Client: This site has a lone tryptophan on a loop between a helix and a strand. The target is dihydroorotate dehydrogenase from Actinomycetes, possibly just one domain.

Target sequence: MDGVELEYQRLYLPPGTDRRAAVQILTMHAEFGHWELERLRLFPDGSRRVVLRRRRRPGGLPGYLPT

Starting antibody Fv: VH: EVQLQESGAELVRPGTSVKMSCKAAGYSFSLHFLGWVKQRPGHGLEWIGDIFHGLGLINYNEKFKGKATLTADTSSSTAYMQLSSLTSEDSALYYCARLSLSSGFGMDYWGQGTLVTVSA VL: DIVMTQSPASLSASVGETVTITCRASENINNYLTWYQQKQGKSPQLLVYNADFLGEGVPSRFSGSGSGTQFSLKINSLQPEDFGSYYCQHFGSDTSTFGTGTKLEIK

Predicted structure:
Amino acid sequence: MDGVELEYQRLYLPPGTDRRAAVQILTMHAEFGHWELERLRLFPDGSRRVVLRRRRRPGGLPGYLPT
Amino acid sequence: EVQLQESGAELVRPGTSVKMSCKAAGYSFSLHFLGWVKQRPGHGLEWIGDIFHGLGLINYNEKFKGKATLTADTSSSTAYMQLSSLTSEDSALYYCARLSLSSGFGMDYWGQGTLVTVSA
Amino acid sequence: DIVMTQSPASLSASVGETVTITCRASENINNYLTWYQQKQGKSPQLLVYNADFLGEGVPSRFSGSGSGTQFSLKINSLQPEDFGSYYCQHFGSDTSTFGTGTKLEIK
């Protein structure tokens, strides 16, 4: 009996990310991939590291089998 | 389905502040811009600003800097707009709306509006 | 800032007529233009995005066209439910502007 599995993706946003870039990068993941925001870190240079999460789809297995 | 539910009507006095809410459901709140729009009776639509809470990005119409403050709470999927130093010119219907990629950055879902009446 | 001007400000038309509403931008906005319909007492609804793509569930009697600084919304064979106000909107990198609006009334 498997519990809910989560998968994660890391993204980099360069300094000066504007509205269009944010939509094209992050909103796209939400609308087409059902991603949610897990964590964001803003760096002094204005860049951001973003971690997204989502529930793994029913019947889906990890992209590879662990060894 | 996407839903935006705004807070109820406000009757307030000049010189005070008001804070209204927009509760989102059915989509990834932290990964979308949510915009705010003013409509006065007999007037058109006026863009106030928008917020991408997940990134801490906020844009304001220059006319509303100092008047409007946009915030959000991810845990409740709720956006807020506070209007300060209220005057009769702030009496209006205020909408929240979601910006979406699949609608070309258009506002594809709108709340029902919060009516603010500023009366002496 | 970009100024978005619509014309006419108002017009009257009969059911079955075809009307065209225009939106002019004070500078080039490429195709970053959205049209909305607002019926009396209701929230606005998206009609057209990126100048000429129909929104979900929008009837094919609506069509958008234009690029740059001049844009049009055409409504073929008006229906009773088409009467109301129409707005264009531009989204820039950190700003947005609604058009001045067009009120479409039944003759």
């Amino acid at each position: 009996m498997d519990g809910v599995e989560l998968e994660y993706q890391r993204l980099y946003l360069p300094p000066g990310t504007d509205r269009r870039a944010a939509v094209q990068i992050l909103t796209m993941h939400a609308e087409f991939g059902h991603w949610e925001l897990e964590r964001l870190r803003l760096f002094p240079d204005g860049s951001r590291r973003v971690v997204l999460r989502r529930r793994r789809r029913p019947g889906g297995l990890p992209g590879y089998l662990p060894t | 389905e996407v839903q935006l539910q705004e807070s109820g009507a406000e009757l307030v006095r000049p010189g005070t502040s008001v804070k209204m809410s927009c509760k989102a459901a059915g989509y990834s709140f932290s990964l979308h811009f949510l915009g705010w729009v003013k409509q006065r009776p007999g007037h058109g639509l006026e863009w106030i600003g928008d917020i991408f809470h997940g990134l801490g990005l906020i844009n304001y119409n220059e006319k509303f800097k100092g008047k409007a403050t946009l915030t959000a709470d991810t845990s409740s999927s709720t956006a807020y707009m506070q209007l300060s130093s209220l005057t009769s010119e702030d009496s209006a219907l205020y909408y929240c709306a979601r910006l979406s990629l699949s609608s070309g950055f258009g506002m594809d879902y709108w709340g029902q509006g919060t009516l603010v009446t500023v009366s002496a | 800032d970009i100024v978005m001007t619509q014309s006419p400000a108002s017009l009257s038309a009969s059911v079955g007529e075809t009307v065209t509403i225009t939106c002019r931008a004070s500078e080039n906005i490429n195709n970053y233009l959205t049209w909305y319909q607002q019926k009396q007492g209701k929230s606005p609804q998206l009609l057209v995005y990126n100048a000429d793509f129909l929104g979900e569930g929008v009837p094919s009697r609506f069509s958008g066209s234009g690029s740059g600084t001049q844009f049009s919304l055409k409504i073929n064979s008006l229906q009773p439910e088409d009467f109301g106000s129409y707005y264009c909107q531009h989204f820039g990198s950190d700003t947005s502007t609604f058009g001045t609006g067009t009120k479409l009334e039944i003759k």

Consultant: Nothing here is measured: structures and binding effects alike are model predictions. H: and L: mark the antibody's heavy and light chains, each numbered sequentially; unprefixed residues are the target's.

Client: H:Ser28 hydrogen-bonds to the backbone of that tryptophan, Trp35. With methionine in place of H:Ser28, does the design retain less affinity?

Consultant: Yes, far less is predicted, and no reliable pose emerges. Methionine lacks the hydroxyl and may be too long here.

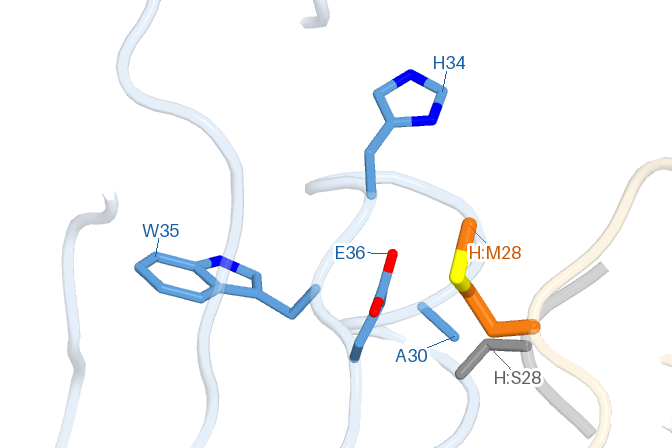
Methionine in place of H:Ser28 near Trp35 and Glu36, with the old side chain gray, the new orange and target residues blue. Dashes in these pictures mark polar contacts in a single prediction; some don't hold up in repeat predictions, and the text doesn't count them.

Client: What is your verdict on isoleucine in place of H:Leu57, which grazes Thr17, Ala22 and Arg48?

Consultant: A predicted help, making this the baseline. Isoleucine brushes only Arg48, while H:Phe105 gains contact with Gln24. Its branching may let the loops settle differently.

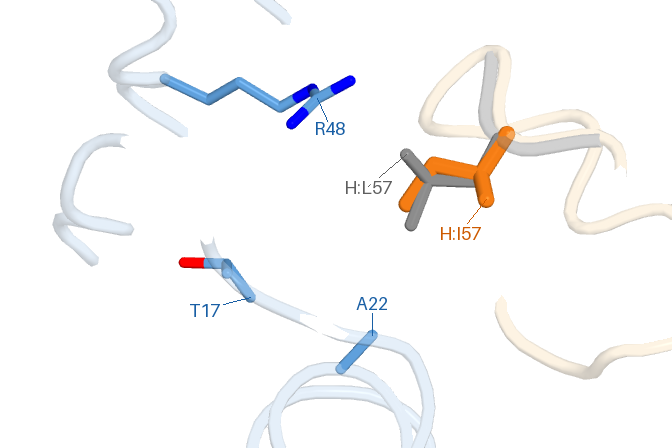
Isoleucine in place of H:Leu57, with Thr17, Ala22 and Arg48.

Client: Take aspartate in place of H:Gly54, leucine in place of both L:Tyr32 and L:Phe91, and glycine in place of L:Ser93. H:Gly54 skims Leu37 and Leu40, both aromatics rest against Arg20, and L:Phe91 and L:Ser93 reach Arg19. Affinity-enhancing or reducing?

Consultant: Expected to be strongly reducing, with no dependable pose. Charge beside two leucines could be costly, as could losing the rings.

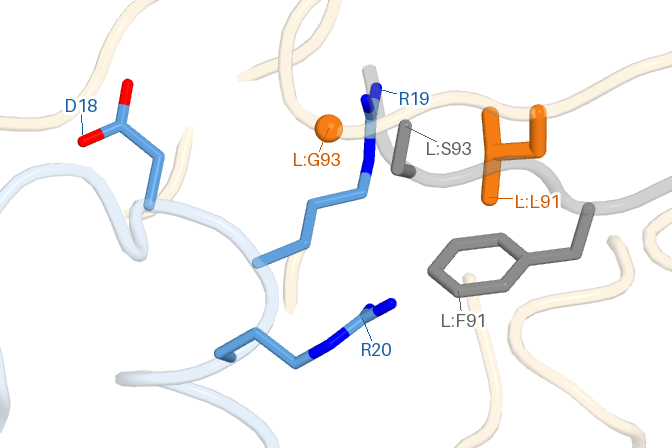
Glycine in place of L:Ser93 and leucine in place of L:Phe91, with Asp18, Arg19 and Arg20.

Client: H:Leu31 nestles among Leu26, Ala30, Leu37 and Leu52; H:His32 lies against Thr27 and hydrogen-bonds to Glu31. Does affinity fall with methionine in place of H:Leu31 and valine in place of H:His32?

Consultant: Yes, steeply, by prediction. Methionine keeps the packing and adds His29 and Trp35, but valine only grazes Thr27 and Ala30. The lost Glu31 bond is a plausible cause, though neither mutation is isolated.

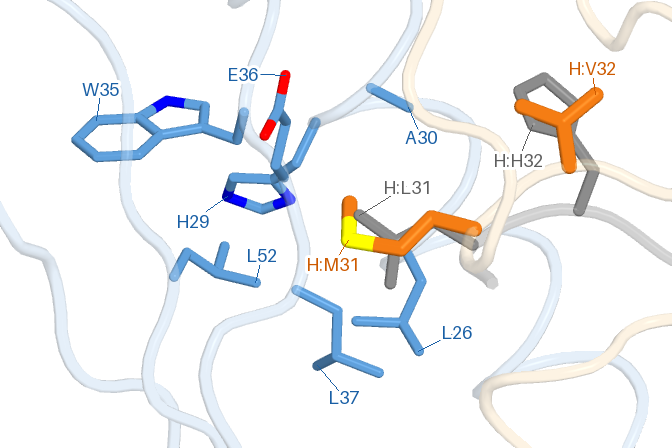
Methionine in place of H:Leu31 and valine in place of H:His32, with Leu26, Ala30, Trp35 and Leu37.

Client: Consider isoleucine in place of H:Leu31, histidine in place of both H:Leu55 and H:Phe105, and leucine in place of L:Ser96. Besides H:Leu31's cluster, that involves H:Leu55 against Leu13, Leu26 and Arg48, H:Phe105 against Arg20, Val23 and Gln24, and L:Ser96's hydrogen bond to Arg19. Help or hindrance?

Consultant: A major predicted hindrance, leaving placement uncertain. The histidines probably make hydrophobic contacts too polar, and leucine cannot replace serine's bond.

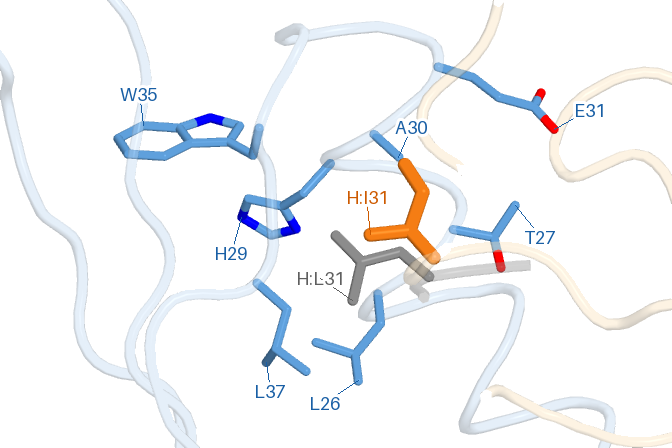
Isoleucine in place of H:Leu31, overlaid on the earlier pose beside Leu26, Ala30 and Leu37.

Client: Is arginine in place of H:Leu55 alone enhancing or reducing? That leucine also bonds through its backbone to Arg48.

Consultant: Expected to be sharply reducing, without a trustworthy pose. A positive charge probably sits badly between target leucines and Arg48.

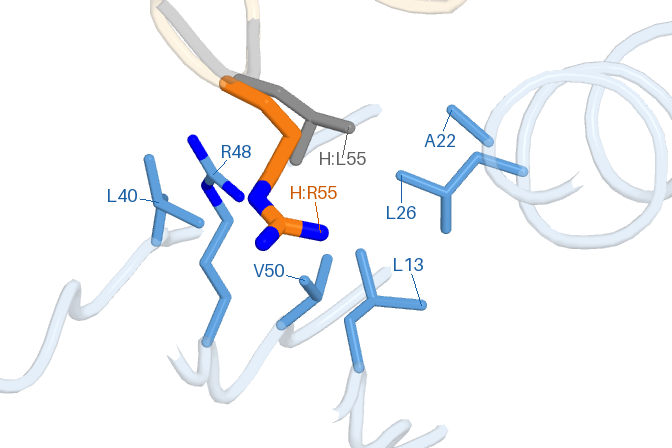
Arginine in place of H:Leu55, overlaid on the earlier pose beside Leu13, Leu26 and Arg48.

Client: Suppose asparagine goes in place of both H:Ser28 and H:Leu31, leucine in place of H:Phe105, and alanine in place of L:Asp94. These meet Trp35, the Leu26 cluster, Val23 and, faintly, Arg19, respectively. Is less affinity retained?

Consultant: Yes, much less is predicted, and the model cannot place the antibody reliably. An amide among target leucines is one suspect of several.

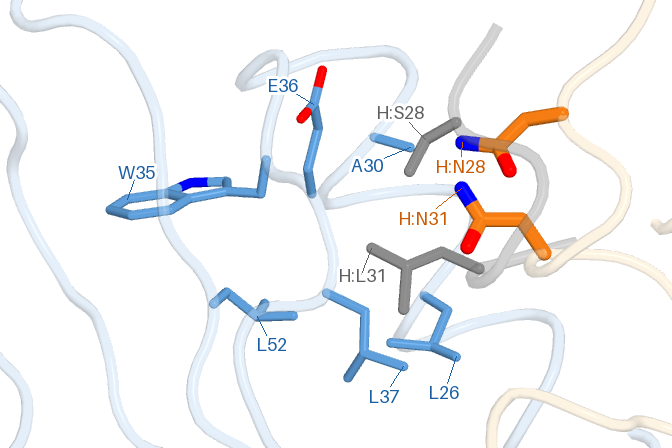
Asparagine in place of H:Leu31 and H:Ser28, with Leu26, Trp35 and Leu37.

Client: Your verdict on leucine in place of H:Ser28, Trp35's partner?

Consultant: A large predicted hindrance, with no settled pose. Like methionine, leucine adds bulk and offers no side-chain hydrogen bond.

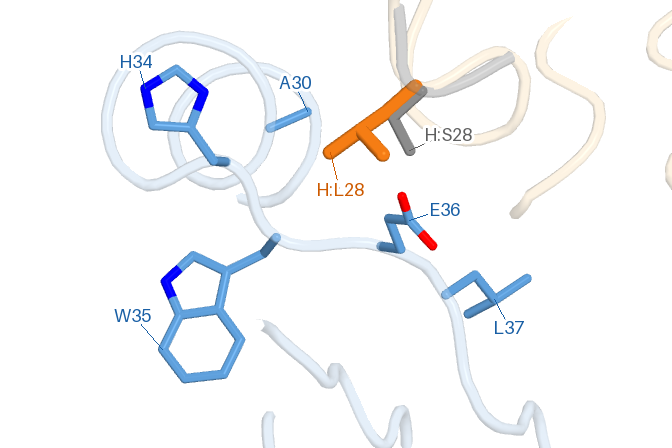
Leucine in place of H:Ser28, overlaid on the earlier pose beside Trp35 and Glu36.

Client: And tyrosine in place of H:Ser28, at that same backbone contact: enhancing or reducing?

Consultant: Expected to be heavily reducing. Tyrosine lies against Ala30, His34, Trp35 and Glu36, and bonds to His34's backbone instead. Extra contact doesn't compensate, suggesting that serine's small size and particular bond matter.

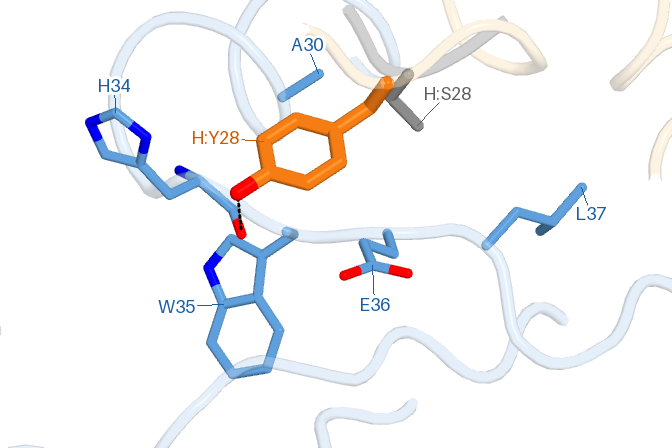
Tyrosine in place of H:Ser28, with Ala30, His34, Trp35 and Glu36.

Client: Take isoleucine in place of H:Phe52, glutamine in place of H:Gly54, glutamate in place of H:Phe105, and tryptophan in place of L:Gly92. The phenylalanines cover Ala22, Val23 and Leu26, H:Gly54 skims Leu37, and L:Gly92's backbone bonds to Arg19. Does affinity drop?

Consultant: Yes, the predicted drop is large, and no pose is convincing. Stripping two rings from the helix may be responsible, or crowding where the glycines sit.

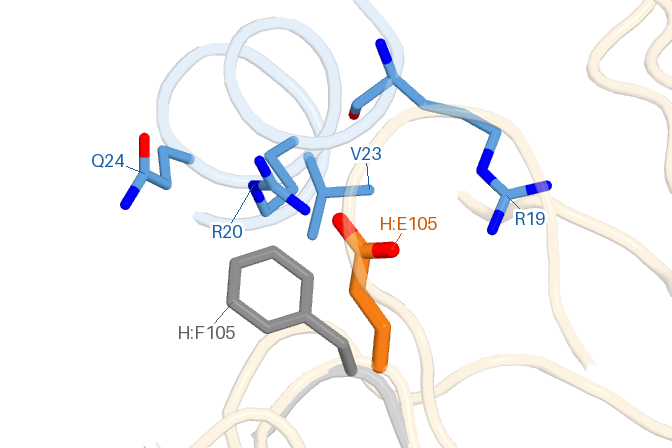
Glutamate in place of H:Phe105, overlaid on the earlier pose beside Arg20, Val23 and Gln24.

Client: H:Ser100 hydrogen-bonds to Glu31, and L:Tyr32 rests against Arg20. Do alanine in place of H:Ser100 and lysine in place of L:Tyr32 help or hinder?

Consultant: They are predicted to help, and both enter the baseline. Alanine just brushes Glu31, and lysine makes no lasting target contact. The contacts don't explain the gain, but H:His32 and H:Ser102 still bond to Glu31, perhaps making another donor dispensable.

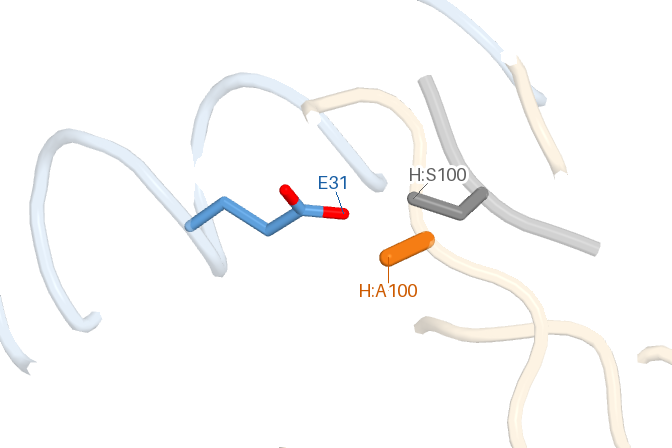
Alanine in place of H:Ser100, with Glu31.

Client: Consider lysine in place of H:Ser28, phenylalanine in place of H:Leu31, glutamine in place of H:Leu101, and threonine in place of H:Tyr109. The first two meet Trp35 and the Leu26 cluster, H:Leu101 covers Thr27 and Met28, and H:Tyr109 has no stable target contact. Enhancing or reducing?

Consultant: Expected to be greatly reducing, with the pose unresolved. Enlarging H:Ser28 fits the earlier losses, though the other mutations may contribute.

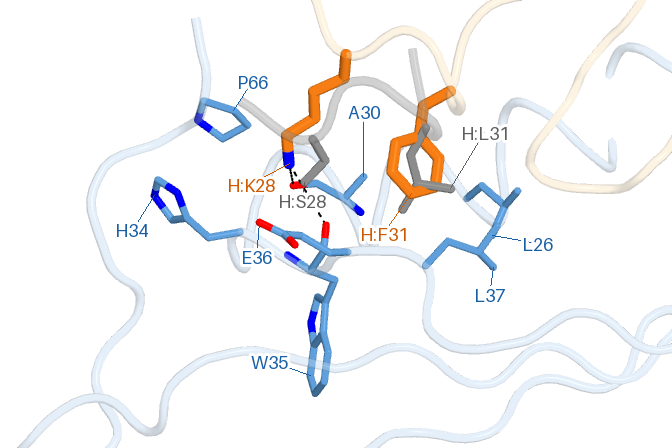
Phenylalanine in place of H:Leu31 and lysine in place of H:Ser28, with Leu26, Trp35 and Leu37.

Client: How about alanine in place of H:Ser30, methionine in place of H:Leu31, aspartate in place of H:Leu55, and asparagine in place of L:Ser93? The first two touch Leu37, H:Leu55 now covers Ala22, Val23 and Leu26, and L:Ser93 grazes Arg20. Is less affinity retained?

Consultant: Yes, far less by prediction, with no credible pose. Aspartate would put charge on a hydrophobic surface, a likely but unisolated cause.

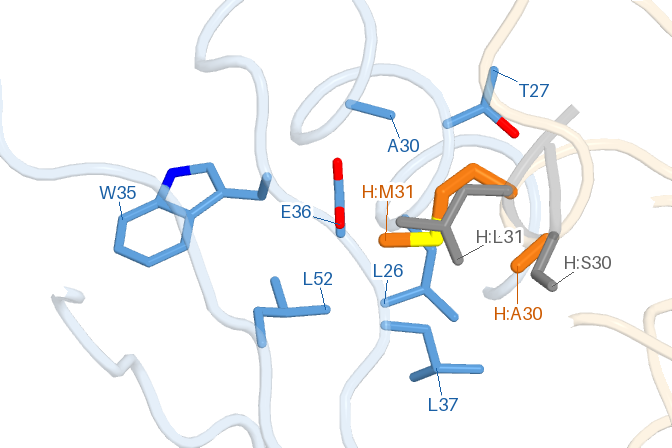
Methionine in place of H:Leu31 and alanine in place of H:Ser30, with Leu26, Ala30 and Leu37.

Client: Your verdict on methionine in place of H:Leu31, tyrosine in place of H:Phe52, and histidine in place of both H:Ala100 and H:Ser102? The first two share Leu26; H:Ala100 brushes Glu31, which H:Ser102 bonds through backbone and side chain.

Consultant: A severe predicted hindrance, and placement is doubtful. Two new rings may crowd Glu31, though methionine also recurs in losing designs.

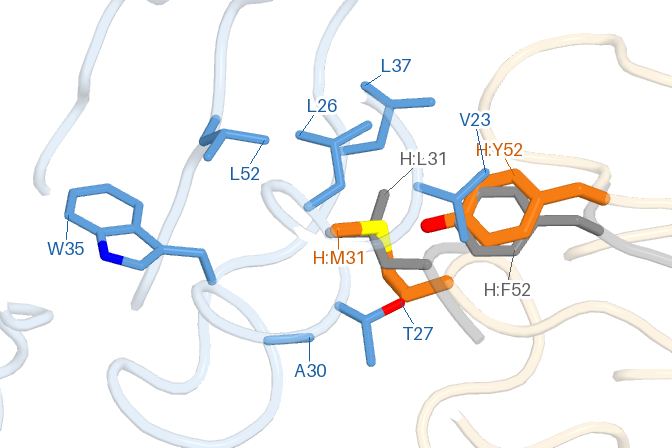
Methionine in place of H:Leu31 and tyrosine in place of H:Phe52, with Val23, Leu26 and Leu37.

Client: Take alanine in place of H:Gly54, glutamine in place of L:Gly55, asparagine in place of L:Gly92, and glycine in place of L:Ser93. H:Gly54 skims Leu37 and Leu40, L:Gly55 has no persistent target contact, and the other two graze Arg20. Enhancing or reducing?

Consultant: Expected to be enhancing, so all four join the baseline. Alanine and glutamine leave their contacts unchanged, L:Asn92 makes a backbone hydrogen bond with Arg20, and L:Gly93 brushes Arg19 and Arg20. L:Asp94 gains a salt bridge to Arg20, and H:Leu55 regains Arg48. The light-chain loop may fit the arginines better, but no single mutation can be credited.

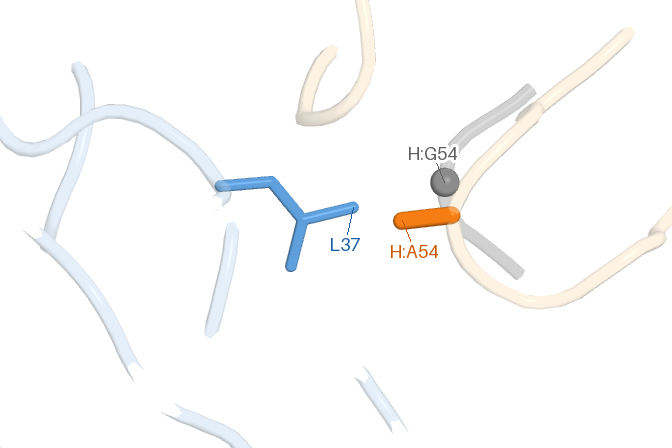
Alanine in place of H:Gly54, with Leu37.

Client: Which design is best overall?

Consultant: That one, with a confidently modelled interface and predicted binding far better than the start.

Final sequence: VH: EVQLQESGAELVRPGTSVKMSCKAAGYSFSLHFLGWVKQRPGHGLEWIGDIFHALGIINYNEKFKGKATLTADTSSSTAYMQLSSLTSEDSALYYCARLALSSGFGMDYWGQGTLVTVSA VL: DIVMTQSPASLSASVGETVTITCRASENINNKLTWYQQKQGKSPQLLVYNADFLQEGVPSRFSGSGSGTQFSLKINSLQPEDFGSYYCQHFNGDTSTFGTGTKLEIK

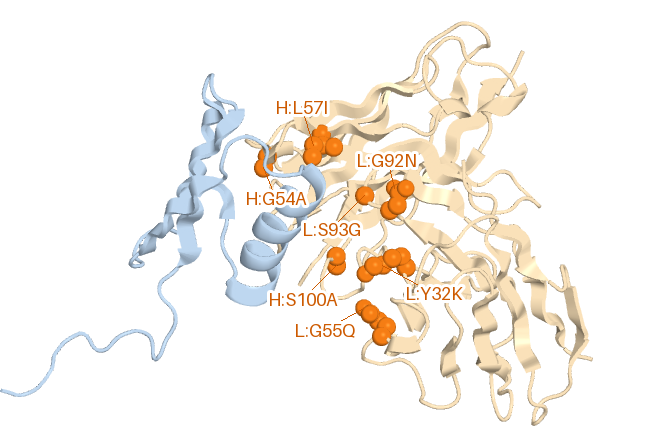
The final complex, target pale blue and binder pale orange, with side chains that differ from the start as orange spheres.

Client: What does this target want from a binder?

Consultant: The predictions favor hydrophobic cover along the helix: H:Leu31 at Leu26, Ala30 and Leu37, H:Phe52 and H:Leu55 at Val23 and Leu26, H:Phe105 at Val23 and Gln24, and H:Leu101 at Thr27 and Met28. They favor a small hydrogen-bonding H:Ser28 at Trp35, donors H:His32 and H:Ser102 at Glu31, and acidic L:Asp94 facing Arg19 and Arg20. Most of these preferences are inferred from contacts and combined mutations. The clearest things to avoid are bulk in place of H:Ser28 and positive charge in place of H:Leu55.